Tuning an antibody Fv against CueR

The target is the merR-type helix-turn-helix domain of the Bacillus subtilis transcriptional regulator CueR.

Target sequence: TYRISELAALAGVTKRTVDYYTNLGLLTPARSCSNYRYYDENALKRLIFIVDCKKQRLALSDIKDRLEN

Starting heavy chain (HC) and light chain (LC), each numbered sequentially: VH: QVQLVQSGAEVKKPGASVKVSCKASGYTFDDYLLHWVRQAPGQGLEWMGYINALNGEPKYNEKFKGKATMTSDTSASTAYMELSSLRSDDTAVYYCARFAGTPDYSEDYWGQGTTVTVSS VL: DIVMTQSPSTLSASVGDRVTITCKASQSVDDYLAWYQQKPGKAPKLLISDASSLQSGVPSRFSGSGSGTEFTLTISSLQPDDFATYFCQQDYTSTPTFGQGTKLEIK

Predicted complex (target, then binder):
Amino acid sequence: TYRISELAALAGVTKRTVDYYTNLGLLTPARSCSNYRYYDENALKRLIFIVDCKKQRLALSDIKDRLEN
Amino acid sequence: QVQLVQSGAEVKKPGASVKVSCKASGYTFDDYLLHWVRQAPGQGLEWMGYINALNGEPKYNEKFKGKATMTSDTSASTAYMELSSLRSDDTAVYYCARFAGTPDYSEDYWGQGTTVTVSS
Amino acid sequence: DIVMTQSPSTLSASVGDRVTITCKASQSVDDYLAWYQQKPGKAPKLLISDASSLQSGVPSRFSGSGSGTEFTLTISSLQPDDFATYFCQQDYTSTPTFGQGTKLEIK
């Protein structure tokens, strides 16, 4: 599992970006401690995919559709 | 230019309901959370909740669960907040807003506010 | 919920004064702190995000500082346009909260 700062670093984004995508429902934390968000490998794969799609200038609605299919 | 344009002022009797709209333009409506904030006369700002335009799901401040219902219509780029069982202490200005957040979303935008007056 | 407490609640000052408004959080909000200005009959206007980042178009006399639980907004030389109510807001959690406000009045 990853803390939010570790996840952000691995994907090359800020913690605020991870927080925002979590609040939008694009990332789902795995909770192992009540005071901290933790993320698993699936969340990392999703975040990297989102980042790659944003480099291609896709809107988040398009990215969401791709993640669900 | 990003704009959030809200529906007009409402005067309601206790027990009625009201539905406030917030029409967005100038940005991809589906990519953002849209927040609702209230301000009672002479009082501060109080966060009520948001509608997640990306997935259609609301999140509420616990204080307003059962009072407020937040929805969106993505085809119309419009968010709605319905207030039920109105009481006089629901009298306030209600704002919709897109908050600033991460570096990717550095600017905020607010609607002009909708005054809801509840009086007998 | 994270409680945001502002001080003072009301501040009387003159044009040209240096003023400081303080915001305390009930628990750490890192630097996830915004400052808003609101004039009567108008929506709030974001001045500062991320504790210290000045928004585009906001005069440089406004500055913010702090992290964790204690934050300040400073106006270095007060202008007539600055008489307004100021709110801090945390968005560290998915449940944003505002301070109760500081009304800045002409002395």

All structures and binding changes here come from computer prediction, not from laboratory measurement.

Problem: HC F99, in CDR-H3, makes no lasting contact with the target. How does F99G affect predicted binding strength?

Solution: It probably decreases, so the starting design remains the parent, the design on which the next swap is made. G99 makes no contact either. HC L33 and N52 gain contacts, but LC D30 loses its salt bridge to target K15. The ring may help hold the loops in shape.

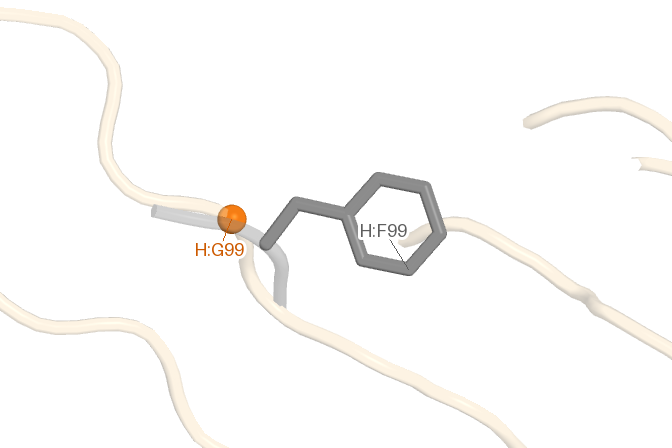
HC F99G, with the old side chain gray and the new orange; target residues, blue in close-ups, are too distant to appear. In every panel, a dashed line is a polar contact in that particular model; some don't hold up in repeat predictions, and the text doesn't count them.

Problem: HC L54, in CDR-H2, rests against target L24, L26, L60, S61 and K64. Would L54Y compromise the binder's hold?

Solution: Yes, the predicted hold weakens, and leucine stays. Tyrosine keeps all but the S61 contact and adds a backbone hydrogen bond to target K64. This largely aliphatic patch seems to suit leucine better than a longer, polar-tipped ring.

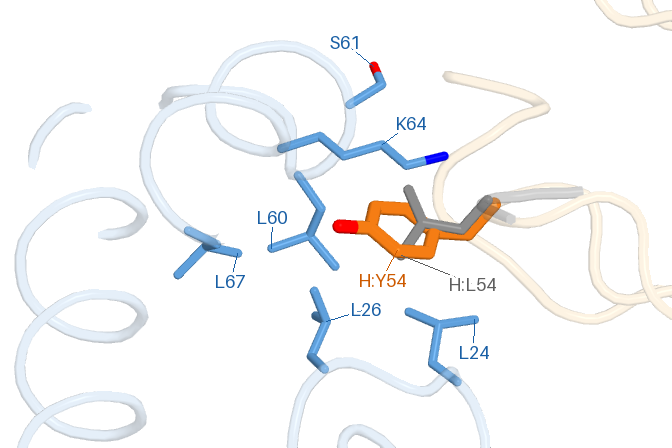
HC L54Y among target L24, L26, L60, S61 and K64.

Problem: HC Y32, in CDR-H1, grazes target Y20 and L24. What is the expected outcome of Y32F?

Solution: Slightly improved predicted binding, and this mutant becomes the parent. Phenylalanine grazes the same pair, so the contacts do not explain the gain. Shedding a hydroxyl beside hydrophobic side chains may help.

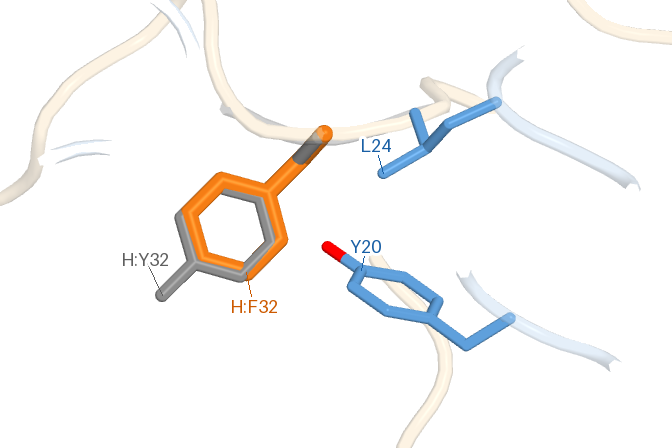
HC Y32F beside target Y20 and L24.

Problem: HC Y50, in CDR-H2, only just reaches target N23. Is Y50L predicted to strengthen or weaken binding?

Solution: Neither; predicted binding stays about the same, and the parent stands. Leucine loses touch with the target. HC P103 now meets target Y20 and Y21, perhaps offsetting the lost salt bridge between LC D30 and target K15.

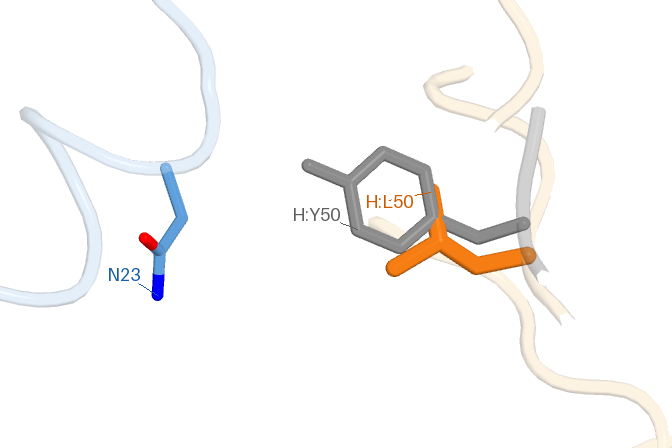
HC Y50L near target N23.

Problem: LC Y32, in CDR-L1, lies against target R16 and D19 and hydrogen-bonds to the latter. Does Y32Q help, hurt or make no difference?

Solution: It is predicted to be neutral and is not kept. Glutamine only brushes target K15, R16 and D19. New hydrogen bonds, from HC N52 to the target N23 backbone and from HC Y105 to target Y20, may compensate.

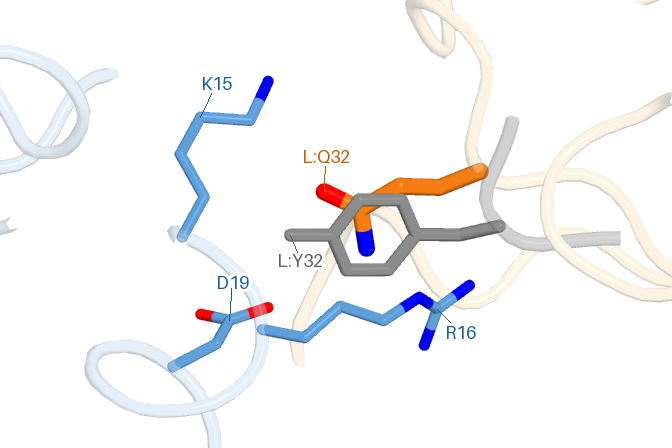
LC Y32Q with target K15, R16 and D19.

Problem: LC D91, in CDR-L3, forms a salt bridge with target R16. What impact does D91W have on binding strength?

Solution: Predicted strength decreases, and the swap is dropped. Tryptophan leans on target R16 without pairing its charge, and LC Y32 loses its hydrogen bond to target D19. The bulky indole may disturb its neighbours, so lost charge need not be the cause.

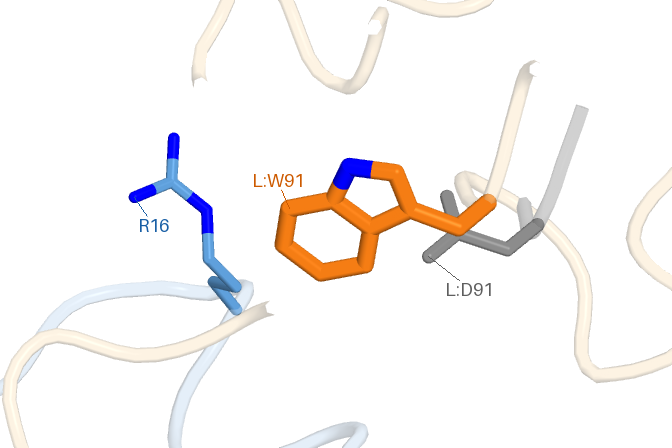
LC D91W next to target R16.

Problem: HC L33, in CDR-H1, sits against target L24. Would L33W loosen the hold on the target?

Solution: Yes, the predicted hold is far weaker, so leucine remains. The mutant cannot be placed reliably on the target. A snug meeting of two leucines plausibly leaves no room for tryptophan.

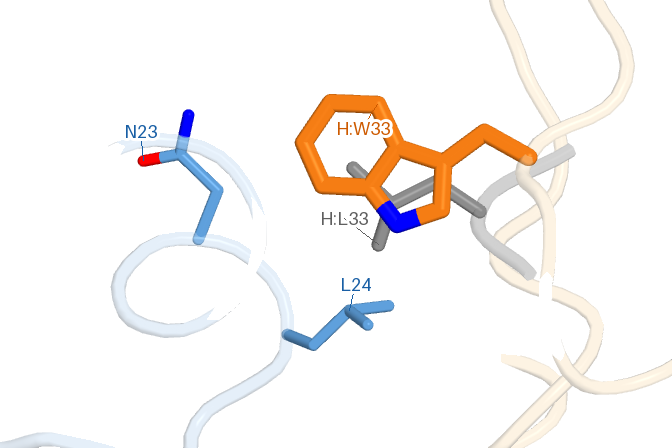
HC L33W beside target N23 and L24.

Problem: LC Q27, in CDR-L1, lightly touches target N35. What outcome is expected from Q27H?

Solution: Binding is expected to stay about the same, and the parent is retained. Histidine makes fuller contact with target N35, and LC D31 gains a salt bridge to target K15. Such extra contacts may be too exposed to water to add much.

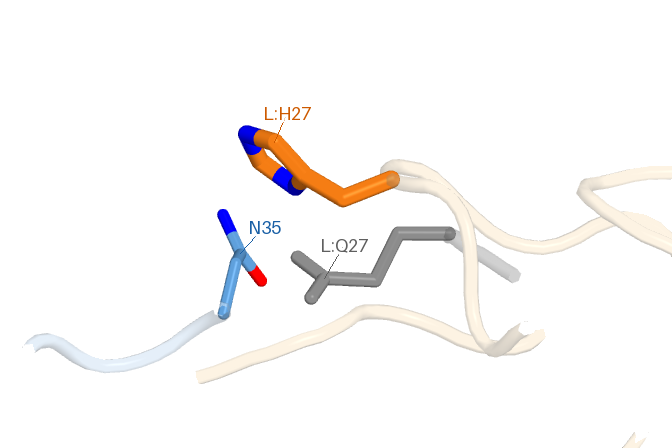
LC Q27H near target N35.

Problem: HC N52, in CDR-H2, nestles against target L24 and hydrogen-bonds to its backbone. Is N52W predicted to strengthen or weaken binding?

Solution: It is predicted to weaken binding greatly and is discarded. No dependable bound arrangement emerges. A small amide can approach the target's backbone closely, which a large indole probably cannot do without clashing.

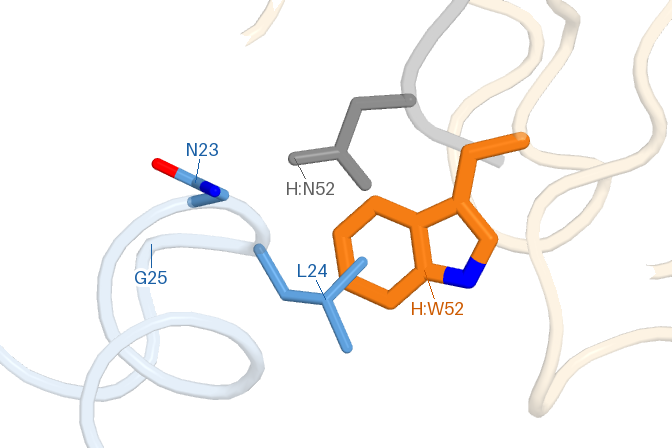
HC N52W with target N23, L24 and G25.

Problem: HC D31, in CDR-H1, touches target A59 and L60, hydrogen-bonds to the backbone of target L60 and S61, and bonds through its own backbone to target Y20. How does D31F rate: helpful, harmful or neutral?

Solution: Very harmful to predicted binding, so aspartate stays. Phenylalanine keeps the Y20 bond and L60 contact but loses the rest, and HC L33 parts from target L24. A large nonpolar ring likely fits poorly where the target offers polar backbone groups.

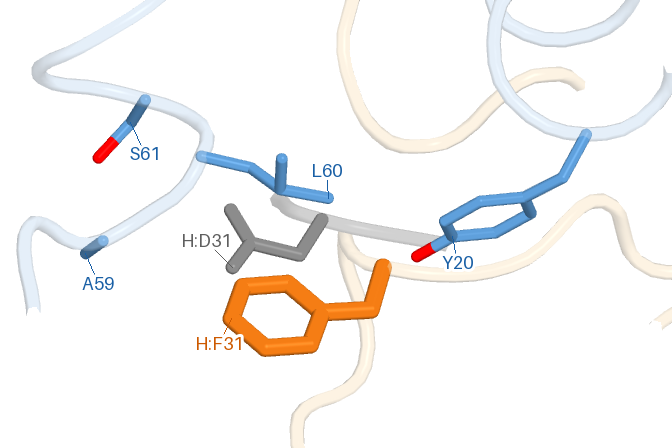
HC D31F among target Y20, A59, L60 and S61.

Problem: LC D91 still pairs with target R16. How does D91Y affect binding strength?

Solution: Predicted strength is essentially unaffected, and the parent stands. Tyrosine only skims the arginine, but LC D31 takes up a salt bridge and a backbone hydrogen bond with it. Apparently another acid can stand in, which does not happen in the tryptophan mutant.

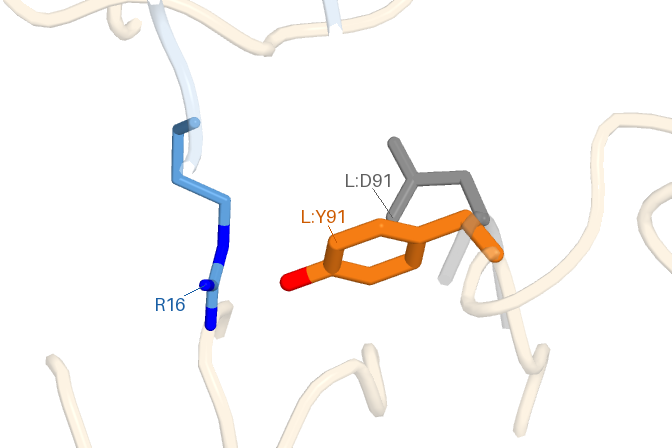
LC D91Y next to target R16.

Problem: HC D30, in CDR-H1, makes glancing contact with target S61. Would D30V compromise the hold?

Solution: Unlikely; the predicted hold tightens, and D30V joins HC Y32F in the parent. Valine brushes target L24, HC L33 reaches target N23, and LC Q27 hydrogen-bonds to target N35. Meanwhile HC D31 loses its bond to the target L60 backbone, and HC L54 leaves target L24. A nonpolar residue may suit this leucine-rich neighbourhood, or it may subtly reseat the loop.

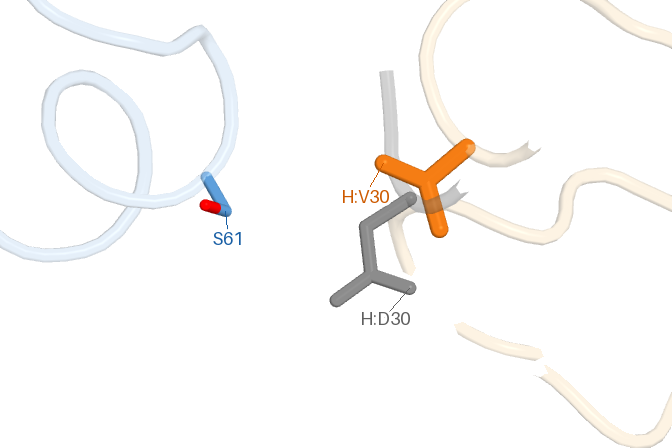
HC D30V near target S61.

Problem: LC Y92, in CDR-L3, presses on target N35 and hydrogen-bonds to its backbone. What is the expected outcome of Y92T?

Solution: Greatly diminished predicted binding, so tyrosine is retained. Threonine hardly reaches target D19 and N35, and HC L33 loses target N23, although HC D31 regains its bond to target L60. The shorter side chain probably cannot span the gap to the target's loop.

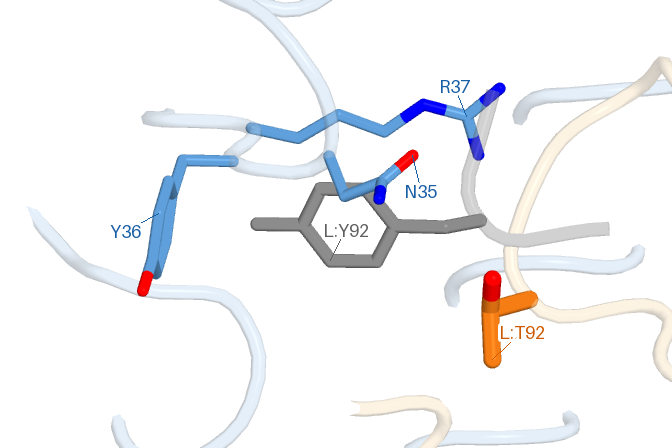
LC Y92T with target N35, Y36 and R37.

Problem: With valine now beside it, HC D31 touches target L60 and bonds through its backbone to target Y20. Is D31F predicted to strengthen or weaken binding in this parent?

Solution: It is again predicted to weaken binding sharply and is rejected. This time the bound position is too uncertain to read. Since the parent's aspartate already lacks its bonds to the target backbone, the ring's bulk or nonpolar character is the likelier problem.

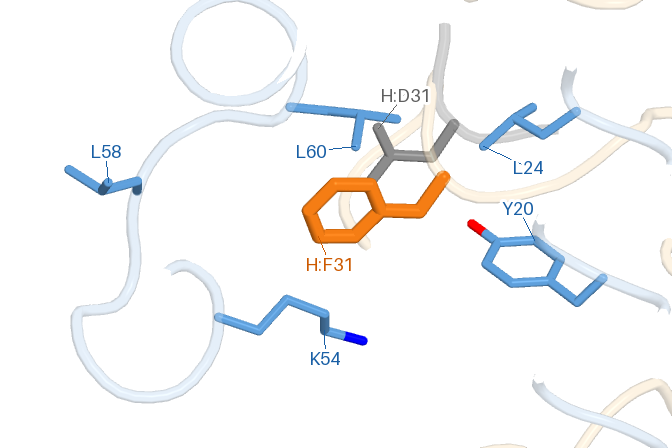
HC D31F among target Y20, L24, K54, L58 and L60.

Problem: HC D31 has those same contacts with target Y20 and L60. Does D31E help, hurt or make no difference?

Solution: It is neutral in the prediction and is not carried forward. Glutamate keeps both contacts and restores the hydrogen bond to the target L60 backbone, while LC Y92 stops pressing on target N35. A flexible acid seems acceptable where a ring is not.

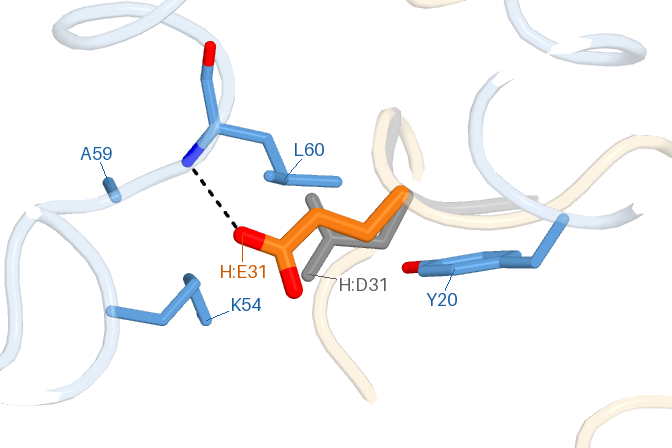
HC D31E among target Y20, K54, A59 and L60.

Problem: HC T102, in CDR-H3, lies against target Y20. What does T102I do to binding strength?

Solution: Predicted strength is about the same, so threonine stays. Isoleucine meets the same ring, joined by HC P103, while contacts with target D19, N23 and N35 slip elsewhere. Either branched side chain appears to serve.

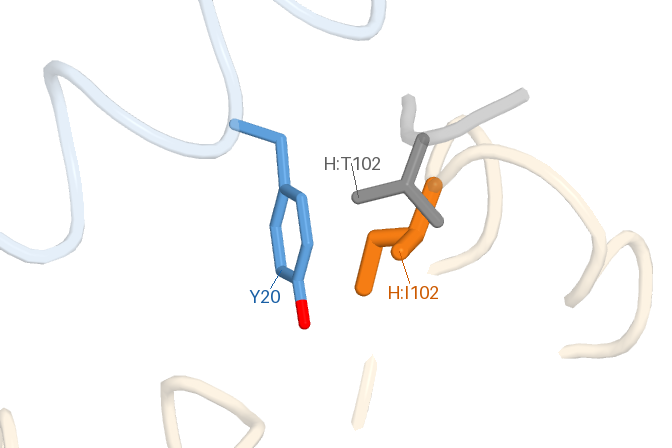
HC T102I beside target Y20.

Problem: LC P96, in CDR-L3, has no persistent contact with the target. Would P96L compromise the hold?

Solution: Unlikely; the predicted hold tightens slightly, and the swap is kept. Leucine also stays clear of the target, so contacts offer no explanation. It may alter the loop's shape or the fit between HC and LC.

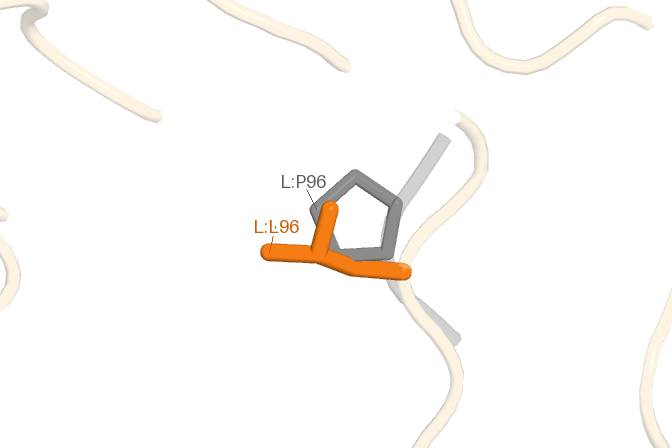
LC P96L, with no target residue near enough to draw.

The best design overall carries HC Y32F, HC D30V and LC P96L. Its interface is modelled with confidence, and it is predicted to bind far better than the start.

Final sequences: VH: QVQLVQSGAEVKKPGASVKVSCKASGYTFVDFLLHWVRQAPGQGLEWMGYINALNGEPKYNEKFKGKATMTSDTSASTAYMELSSLRSDDTAVYYCARFAGTPDYSEDYWGQGTTVTVSS VL: DIVMTQSPSTLSASVGDRVTITCKASQSVDDYLAWYQQKPGKAPKLLISDASSLQSGVPSRFSGSGSGTEFTLTISSLQPDDFATYFCQQDYTSTLTFGQGTKLEIK

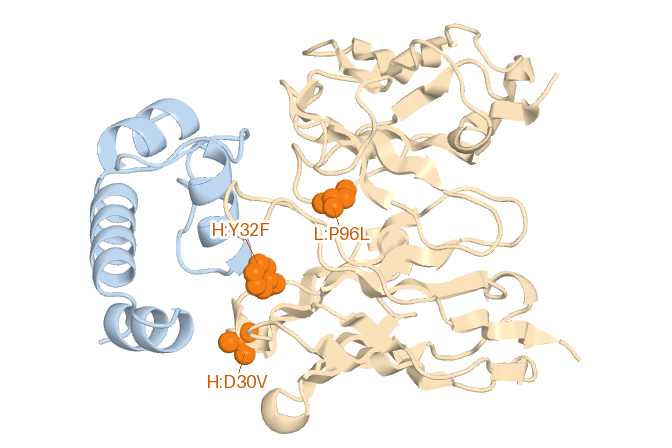
The final complex, with the target pale blue, the binder pale orange and the side chains changed from the start as orange spheres.

What, then, does this target want? On the HC, the predictions favor leucine at 33 against target N23 and L24, a small amide at 52 for the target L24 backbone, and leucine at 54 against target L26, L60, S61 and K64. They favor an acid at HC 31, beside target L60, and accept threonine or isoleucine at HC 102, against target Y20.

On the LC, D30 pairs with target K15, D50 and D91 pair with target R16, and Y32 bonds to target D19, though several of these contacts appear replaceable. The predictions strongly favor tyrosine over threonine at LC 92, by the target loop holding N35 and R37.

The swaps to avoid are the bulky aromatics tried at HC 31, 33, 52 and 54, tryptophan at LC 91, and probably glycine at HC 99. The predicted gains all come from modest nonpolar swaps at positions with little or no target contact, leaving the main contact residues in place.